The target was a DUF148 domain-containing protein from the bacterium Salipaludibacillus, possibly just one domain of the full protein. The site was a largely helical surface with both hydrophobic and polar side chains, and the binder was a nanobody. All structures and binding effects described here were computed, not measured.

Target sequence: MSIWCALLLTVNILTPEVNAYSENTALYLFAEQDEESVEDLLQQESMKPHIDYYFELLISKHRPDLLEEWLEVERDREAIYKKIKAYSNDEYEKILKSISNEWYENHAKMHERLLAAVKERNNEKIKLSLGHLCSLKKTWNEEVKTIIKEL

Starting nanobody: QVQLQESGGGLVQAGGSLRLSCTTSGLRLGLYDLSWFRQAPGEEREFVGAIRASGGRTDYADSVKGRFTISRDNAKNTFYLQMNSLKTEDTAVYYCAAKLSPWFGFFKNLTYWGQGTQVTVSS

Predicted complex (target, then binder):
């Protein structure tokens, strides 16, 4: 899998349908790998600064009014990830099951909308989608924080 | 605790059909890419097919394309492998697997395997 395909798969703004090679490669990598590899994890973490910077640039250009909130949401998300990274698979599964179906559906829909807006270079749709994405990420953080306290 | 259990294996004559089920517990099935693999004696485990967590897109090994179909029922926490026009070469232990979609597990790689079910295709 190319670094660009891995980046597309790990960014919440892209859908598998938009990058057929990345979708097939992710599915094929699942089939070829029956366990986590240190190399896969390092590649995903090495892409995080690129993804974070992309969104900072996109927010700065289209919704500078959201930049402070976006950065705070991302700091919270990072703190959550650091905490849950050490969790057992069972604990992680409890988190995944506790987040609402509505959130997962909205997240997938927002990925598709933002991608389409960016492809069209439609500034108004980009602005709207970034606002919704910021709200979704904030909701995820708040729900996961609540679940973590109960663990 | 996450568990995957295959069922529906058995003996079938060449040209026949068989439907395997993978029943899951302890995971939210809709978040996972779901796959079938098989392993014949003395051979390495081979990819059979998969269905994505989102979109329902499928992919199959060339050797089974057009004969095998994967489907899922998230409400029942179960996914299936429909095997038609079976050949003696399809004889193997079949394994189901679930891998958390990259959309939901950026820094956590979760993959679970079933125990396997024997499929034997006689001529």
């Amino acid at each position: 899998m190319s670094i660009w395909c891995a980046l597309l798969l790990t960014v919440n703004i892209l859908t598998p349908e938009v990058n057929a090679y990345s979708e097939n490669t992710a599915l094929y990598l699942f089939a070829e790998q029956d366990e986590e590899s240190v190399e896969d994890l390092l590649q995903q973490e090495s892409m995080k600064p690129h993804i974070d910077y992309y969104f900072e640039l996109l927010i700065s250009k289209h919704r500078p009014d959201l930049l402070e909130e976006w950065l705070e949401v991302e700091r919270d998300r990072e703190a959550i990830y650091k905490k849950i990274k050490a969790y057992s698979n069972d604990e992680y599964e409890k988190i995944l099951k506790s987040i609402s179906n509505e959130w997962y559906e909205n997240h997938a829909k927002m990925h598709e909308r933002l991608l389409a807006a960016v492809k069209e270079r439609n500034n108004e749709k980009i602005k709207l989608s970034l606002g919704h994405l910021c709200s979704l990420k904030k909701t995820w953080n708040e729900e996961v924080k609540t679940i973590i306290k109960e663990l | 605790q996450v568990q995957l259990q295959e069922s529906g294996g058995g003996l079938v004559q060449a040209g026949g059909s068989l439907r395997l089920s993978c029943t899951t517990s302890g995971l939210r099935l809709g978040l996972y890419d779901l796959s079938w693999f098989r392993q014949a004696p003395g051979e390495e485990r081979e990819f059979v097919g998969a269905i994505r967590a989102s979109g329902g897109r499928t992919d199959y090994a060339d050797s089974v394309k057009g004969r095998f179909t994967i489907s899922r029922d998230n409400a029942k926490n179960t996914f299936y492998l429909q095997m038609n026009s079976l050949k003696t070469e399809d004889t193997a232990v079949y394994y189901c697997a679930a891998k958390l979609s990259p959309w939901f597990g950026f820094f956590k790689n979760l993959t679970y395997w079933g125990q396997g079910t024997q499929v034997t295709v006689s001529s």

Residues are numbered sequentially along each chain, not by an antibody scheme. At the start, the nanobody's CDR1 loop lay against target E93, L96, K97, I99, N101 and Y104, while its CDR3 loop reached target residues including Y81, Y87, N89 and Y92. Each variant carried one or more swaps in the nanobody and was compared with the parent sequence, meaning the best design up to that point.

## Variant 1: K99N

K99N ranked worse than the parent sequence. The CDR3 lysine had only grazed target L29 and F30, yet with a short, uncharged asparagine there, the nanobody could not be placed on the target with confidence. Such faint contacts did not explain the loss, so the lysine may have supported the loop itself.

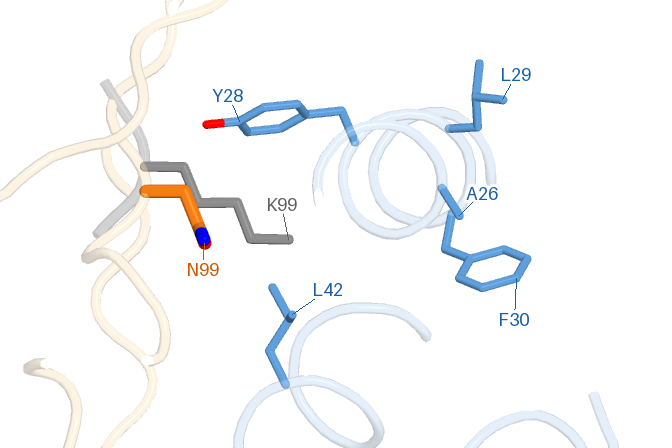
K99N near target L29 and F30, with the old side chain in gray, the new one in orange and target residues in blue. Only one of the repeated predictions is pictured each time, with dashes for its possible hydrogen bonds; the text goes by what most predictions agree on, which may be fewer bonds.

## Variant 2: R52K

The CDR2 swap R52K was predicted to be neutral. Arginine had no consistent contact with the target, and lysine, which preserved the positive charge, merely brushed target E36 as the nanobody repositioned. The parent sequence stayed.

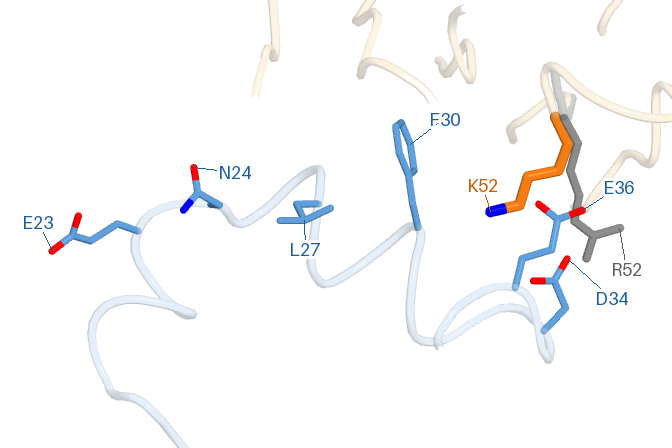
R52K with target F30, D34 and E36.

## Variant 3: R52D+N109D

R52D+N109D ranked about level with the parent sequence and was not kept. Neither CDR2 position 52 nor CDR3 position 109 engaged the target before or after, although the binding geometry changed. The new negative charges apparently had little to attract or repel.

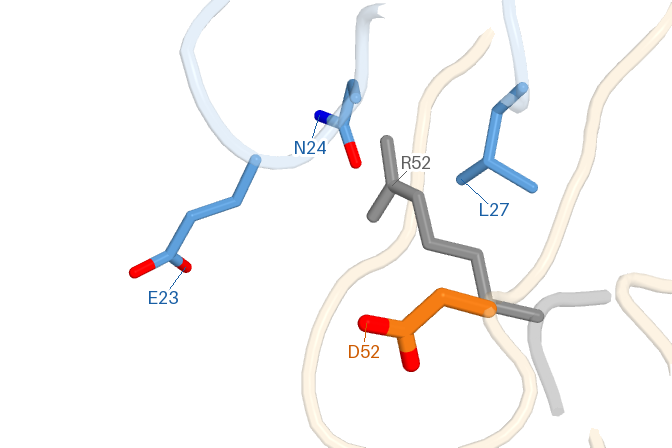
R52D with target E23, N24 and L27.

## Variant 4: R28K+N109P

R28K+N109P was predicted to boost binding and became the parent sequence. In CDR1, lysine retained arginine's packing against target K97 and Y104 and its hydrogen bond to target N101, but lost the bonds to the backbone of target L96 and I99. Proline, like the asparagine it replaced, made no lasting target contact.

As the nanobody resettled, its G26 backbone bonded to target K97, its W103 met target H107 and its F104 met target W103, while its F106 left target Y81. This variant alone could not divide the credit between the swaps.

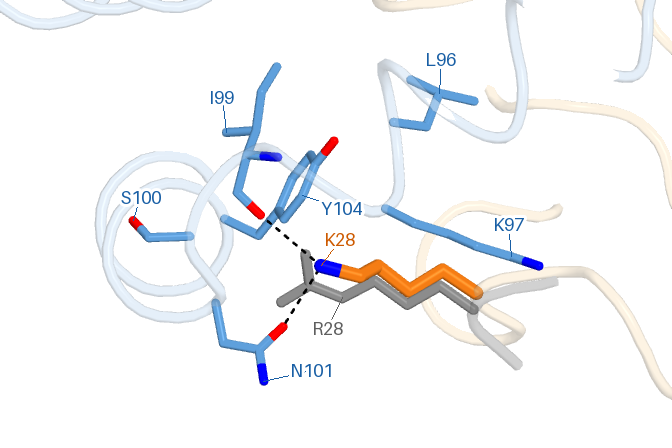
R28K with target K97, I99, N101 and Y104.

## Variant 5: S35M+K99N

The pair S35M+K99N was predicted to be deleterious. Neither CDR1 position 35 nor CDR3 position 99 held a target contact in either design, and the altered pose even brought nanobody W103 against target L42. The contacts offered no explanation. K99N had already ranked worse alone, making it a plausible cause, but the effect of S35M remained unknown.

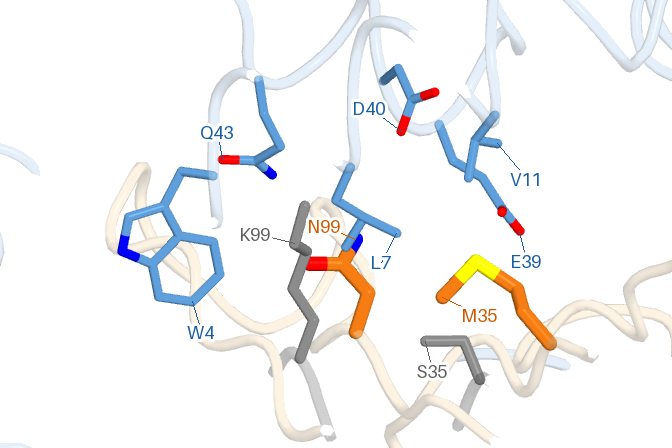
S35M+K99N with target E39, D40 and Q43.

## Variant 6: G30M

G30M ranked better and was carried forward. Glycine, lacking a side chain, had offered the target nothing at this CDR1 position. In the adjusted pose, methionine lay against target N101 and Y104. Its flexible, nonpolar chain can mold itself to an aromatic ring, and covering more of that tyrosine probably helped.

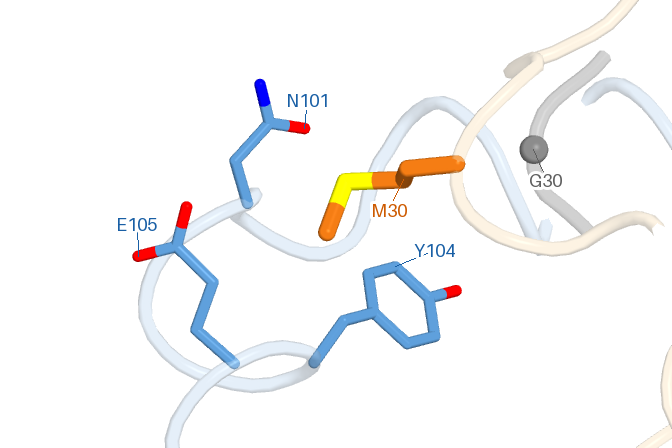
G30M with target N101, Y104 and E105.

## Variant 7: P109N

Restoring asparagine with P109N was predicted to diminish binding, so proline stayed. Neither residue kept contact with the target, but the pose changed. This reversal isolated one swap from variant 4 and showed that proline contributed, at least with nanobody M30 present. Proline restricts the backbone, so it may have held CDR3 in a useful shape.

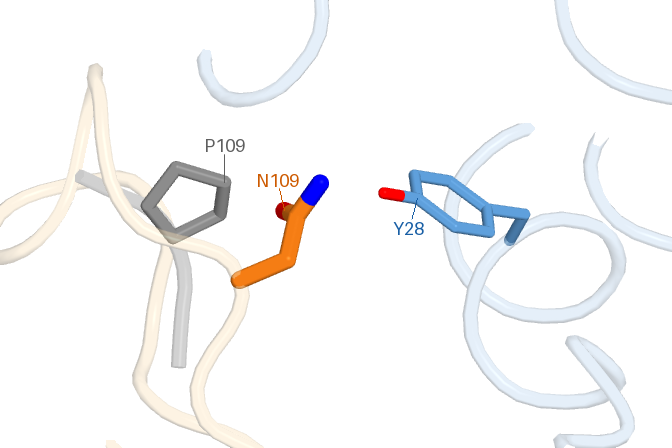
P109N with target Y28.

## Variant 8: G55H

G55H, in CDR2, ranked worse. Glycine had hardly reached target E112, whereas histidine rested against it and formed a hydrogen bond. The nanobody also moved, bringing its F106 against target L96 and W140 and bonding its K108 to the backbone of target K85.

However, nanobody W103 lost target H107, and nanobody F104 lost both its packing against target W103 and its backbone bond to target Y92. The gains seemingly failed to make up for these displaced aromatic residues.

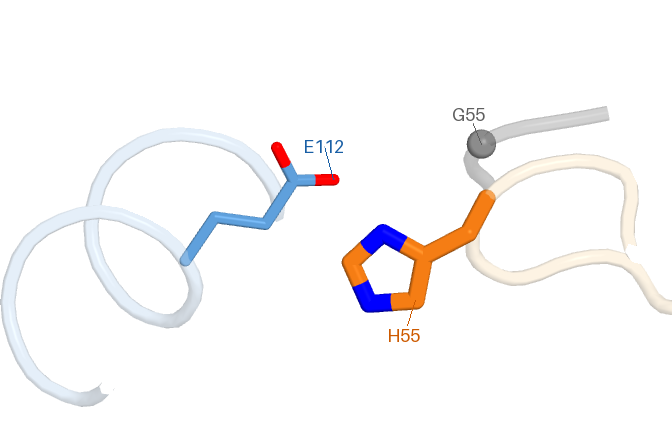
G55H with target E112.

## Variant 9: F106Y

F106Y was predicted to be beneficial and entered the parent sequence. The CDR3 phenylalanine had lain against target Q44, E45 and K48. Tyrosine instead sat among target L42, K48 and Y81 and hydrogen-bonded to target E78. A ring with a hydroxyl appeared to suit this mixed environment, since it could both cover nonpolar surface and satisfy a carboxylate.

In the new pose, nanobody S101 hydrogen-bonded to target E39 and nanobody P102 rested against it. Nanobody D33 also approached that glutamate, a potentially repulsive pairing.

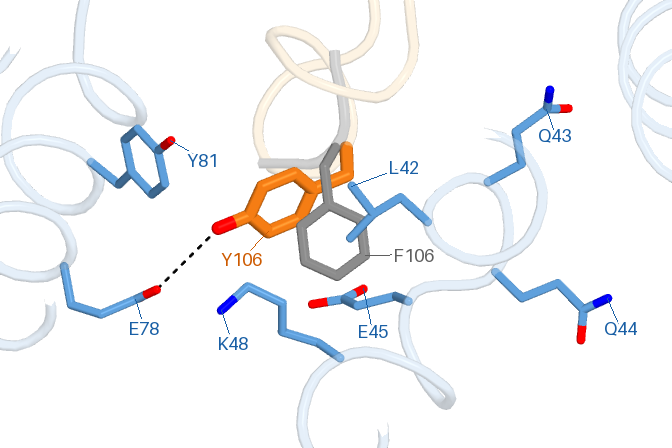
F106Y with target L42, K48, E78 and Y81.

## Variant 10: K108W

K108W was predicted to diminish binding sharply. The CDR3 lysine had run along target I84 and Y92 and donated hydrogen bonds to the backbone of target K85 and Y87. Tryptophan touched all of these residues and bonded to target N89, but did not replace the backbone bonds.

The nanobody was displaced, losing a salt bridge between its R52 and target D40, along with the contacts of its S101 and P102 with target E39. A slender chain tipped with an amine probably fitted these backbone carbonyls better than a bulky ring.

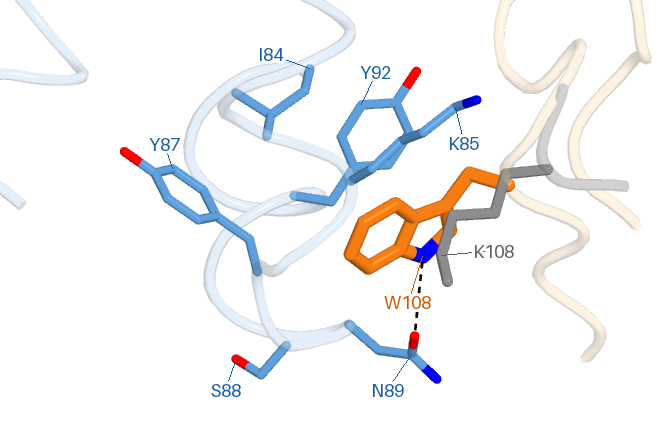
K108W with target I84, K85, Y87, N89 and Y92.

## Variant 11: S54L

With S54L, the design ranked worse. The CDR2 serine had skimmed target E39 and A108, and leucine made firmer contact with the alanine. Elsewhere, nanobody M30 lost target Y104 and nanobody F104 lost target H107. The larger side chain may have gained a small hydrophobic patch at the expense of more valuable packing.

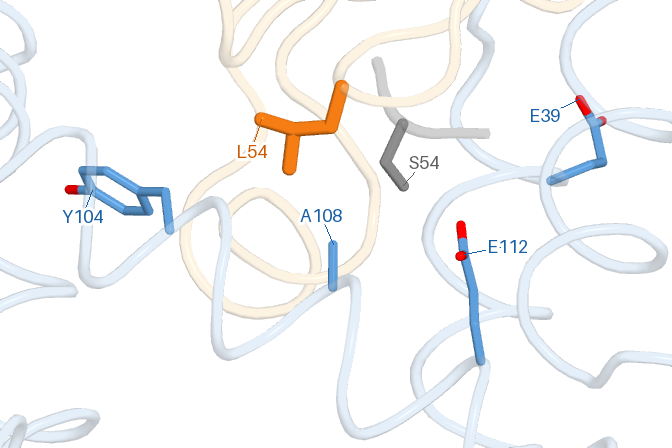
S54L with target E39, Y104 and A108.

## Variant 12: M30R

M30R ranked far worse than the parent sequence. Arginine gave up methionine's packing against target N101 and Y104 and formed a salt bridge with target E112 in a different pose. Nanobody V2 came away from target E93, and nanobody K28 lost a bond it had been making to the backbone of target I99. Together with G30M, this suggested that the position benefited from nonpolar packing, which length and charge could not replace.

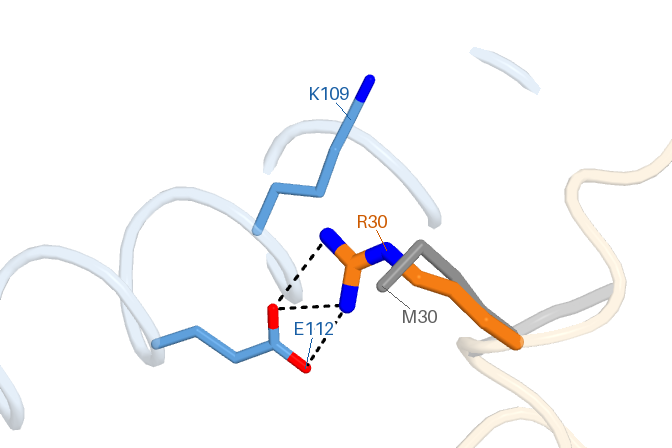
M30R with target K109 and E112, showing the old binder laid onto the new pose.

## Variant 13: F104Y

F104Y was predicted to leave binding essentially unchanged, and phenylalanine was retained. Both CDR3 residues nestled against target W103, Y104 and H107 and bonded through their backbone to target Y92. Tyrosine added a hydrogen bond to target H107, but its value may have been offset by the cost of stripping water from the hydroxyl. The shared ring seemed to do the work.

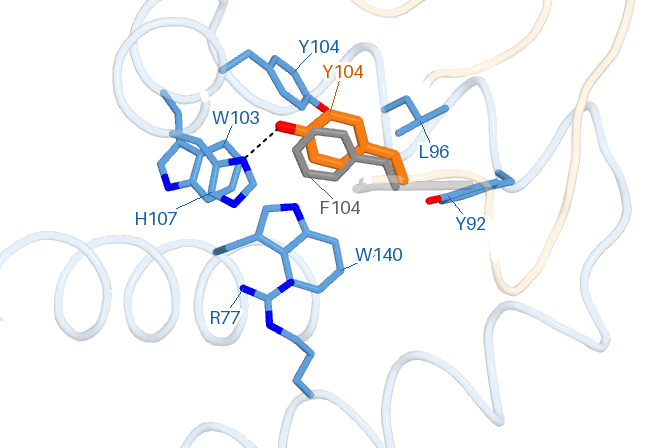
F104Y with target Y92, W103, Y104 and H107.

## Variant 14: L31D

L31D was predicted to be strongly deleterious. The CDR1 leucine had sat against target L96 and Y104, and with aspartate no reliable binding arrangement emerged. Removing a hydrophobic side chain and bringing a charge to this nonpolar patch were both likely to be costly.

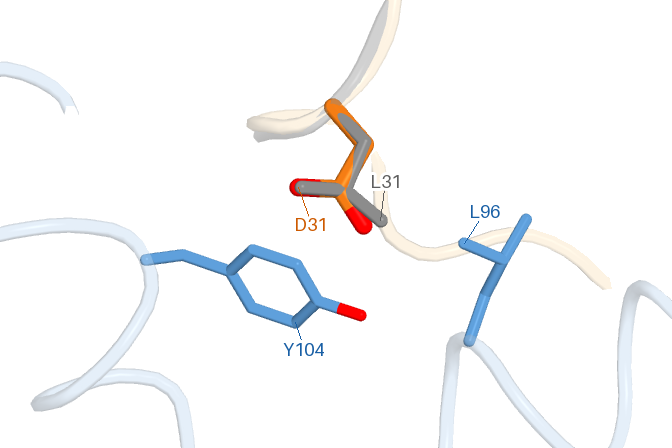
L31D with target L96 and Y104, showing the variant laid onto the earlier design's pose.

## Variant 15: L31W

L31W ranked far worse. Tryptophan is hydrophobic, yet replacing the leucine that met target L96 and Y104 again left the nanobody's placement uncertain. The large, rigid ring may not have fitted. Taken together, the swaps at this position implied that both size and nonpolar character mattered.

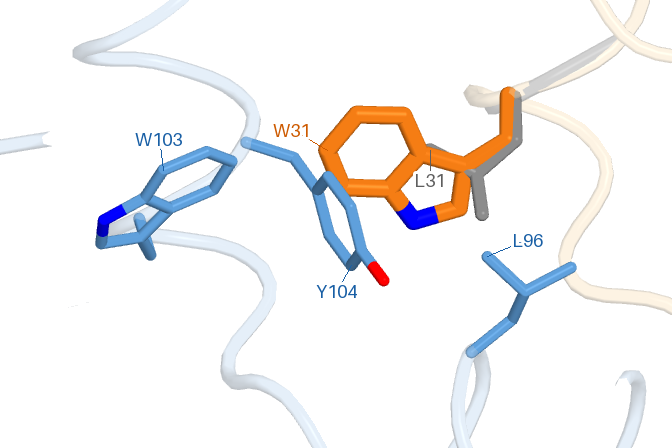
L31W with target L96, W103 and Y104, showing the variant laid onto the earlier design's pose.

## Variant 16: K28L+Y112W

A large drop in binding was predicted for K28L+Y112W. The CDR1 lysine had lain against target K97 and Y104 and bonded to target N101 and the I99 backbone. Leucine, with no side-chain donor, made only a backbone bond to target E105. In CDR3, tyrosine had touched and hydrogen-bonded to target E93, whereas tryptophan leaned on target K97.

As the nanobody moved, its V2 lost target E93 and its M30 lost target Y104. Both swaps removed polar interactions, so neither could be blamed alone.

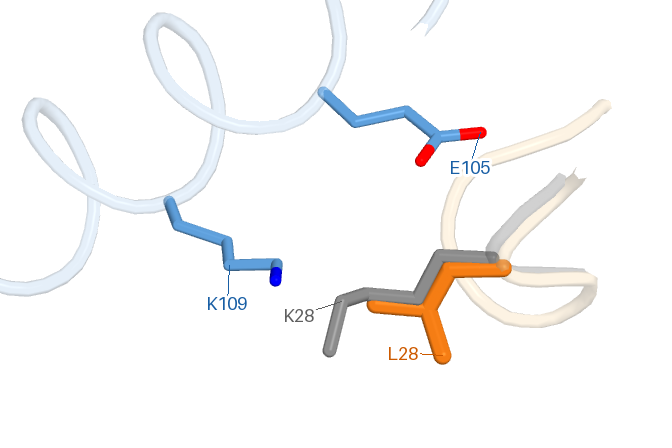
K28L with target E105 and K109, showing the old binder laid onto the new pose.

## The final design

The best design was variant 9, carrying R28K+G30M+F106Y+N109P. It ranked far better than the starting nanobody, and its interface was predicted with confidence.

Final nanobody: QVQLQESGGGLVQAGGSLRLSCTTSGLKLMLYDLSWFRQAPGEEREFVGAIRASGGRTDYADSVKGRFTISRDNAKNTFYLQMNSLKTEDTAVYYCAAKLSPWFGYFKPLTYWGQGTQVTVSS

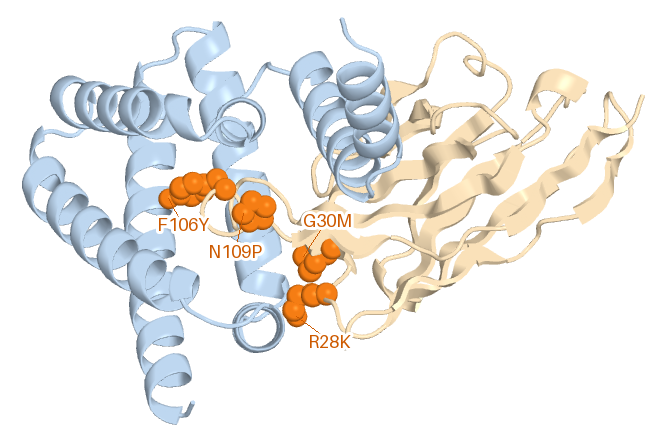
The final complex, with the target in pale blue, the binder in pale orange and side chains that differ from the start as orange spheres.

## What the predictions favored

In CDR1, the predictions favored nonpolar side chains of moderate size around target L96 and Y104: leucine at nanobody position 31 and methionine at 30. Nanobody K28 supplied hydrogen bonds to target I99 and N101, and nanobody Y32 and Y112 bonded to target E93, although none of these was tested alone.

In CDR3, they favored an aromatic ring at position 104 against target W103, Y104 and H107, tyrosine at 106 to reach target E78, and lysine at 108 for the backbone of target K85 and Y87. Proline at 109 and lysine at 99 were preferred to asparagine, probably for indirect reasons. Nanobody R52 tolerated early swaps, but it ended in salt bridges with target E39 and D40, so that tolerance might not carry over.

The predictions argued against arginine at nanobody position 30, charge or extra bulk at 31, tryptophan at 108, and larger side chains in place of the small CDR2 residues S54 and G55. Above all, they disfavored gaining a local contact at the cost of the packing and hydrogen bonds already holding CDR1 and CDR3 to the target.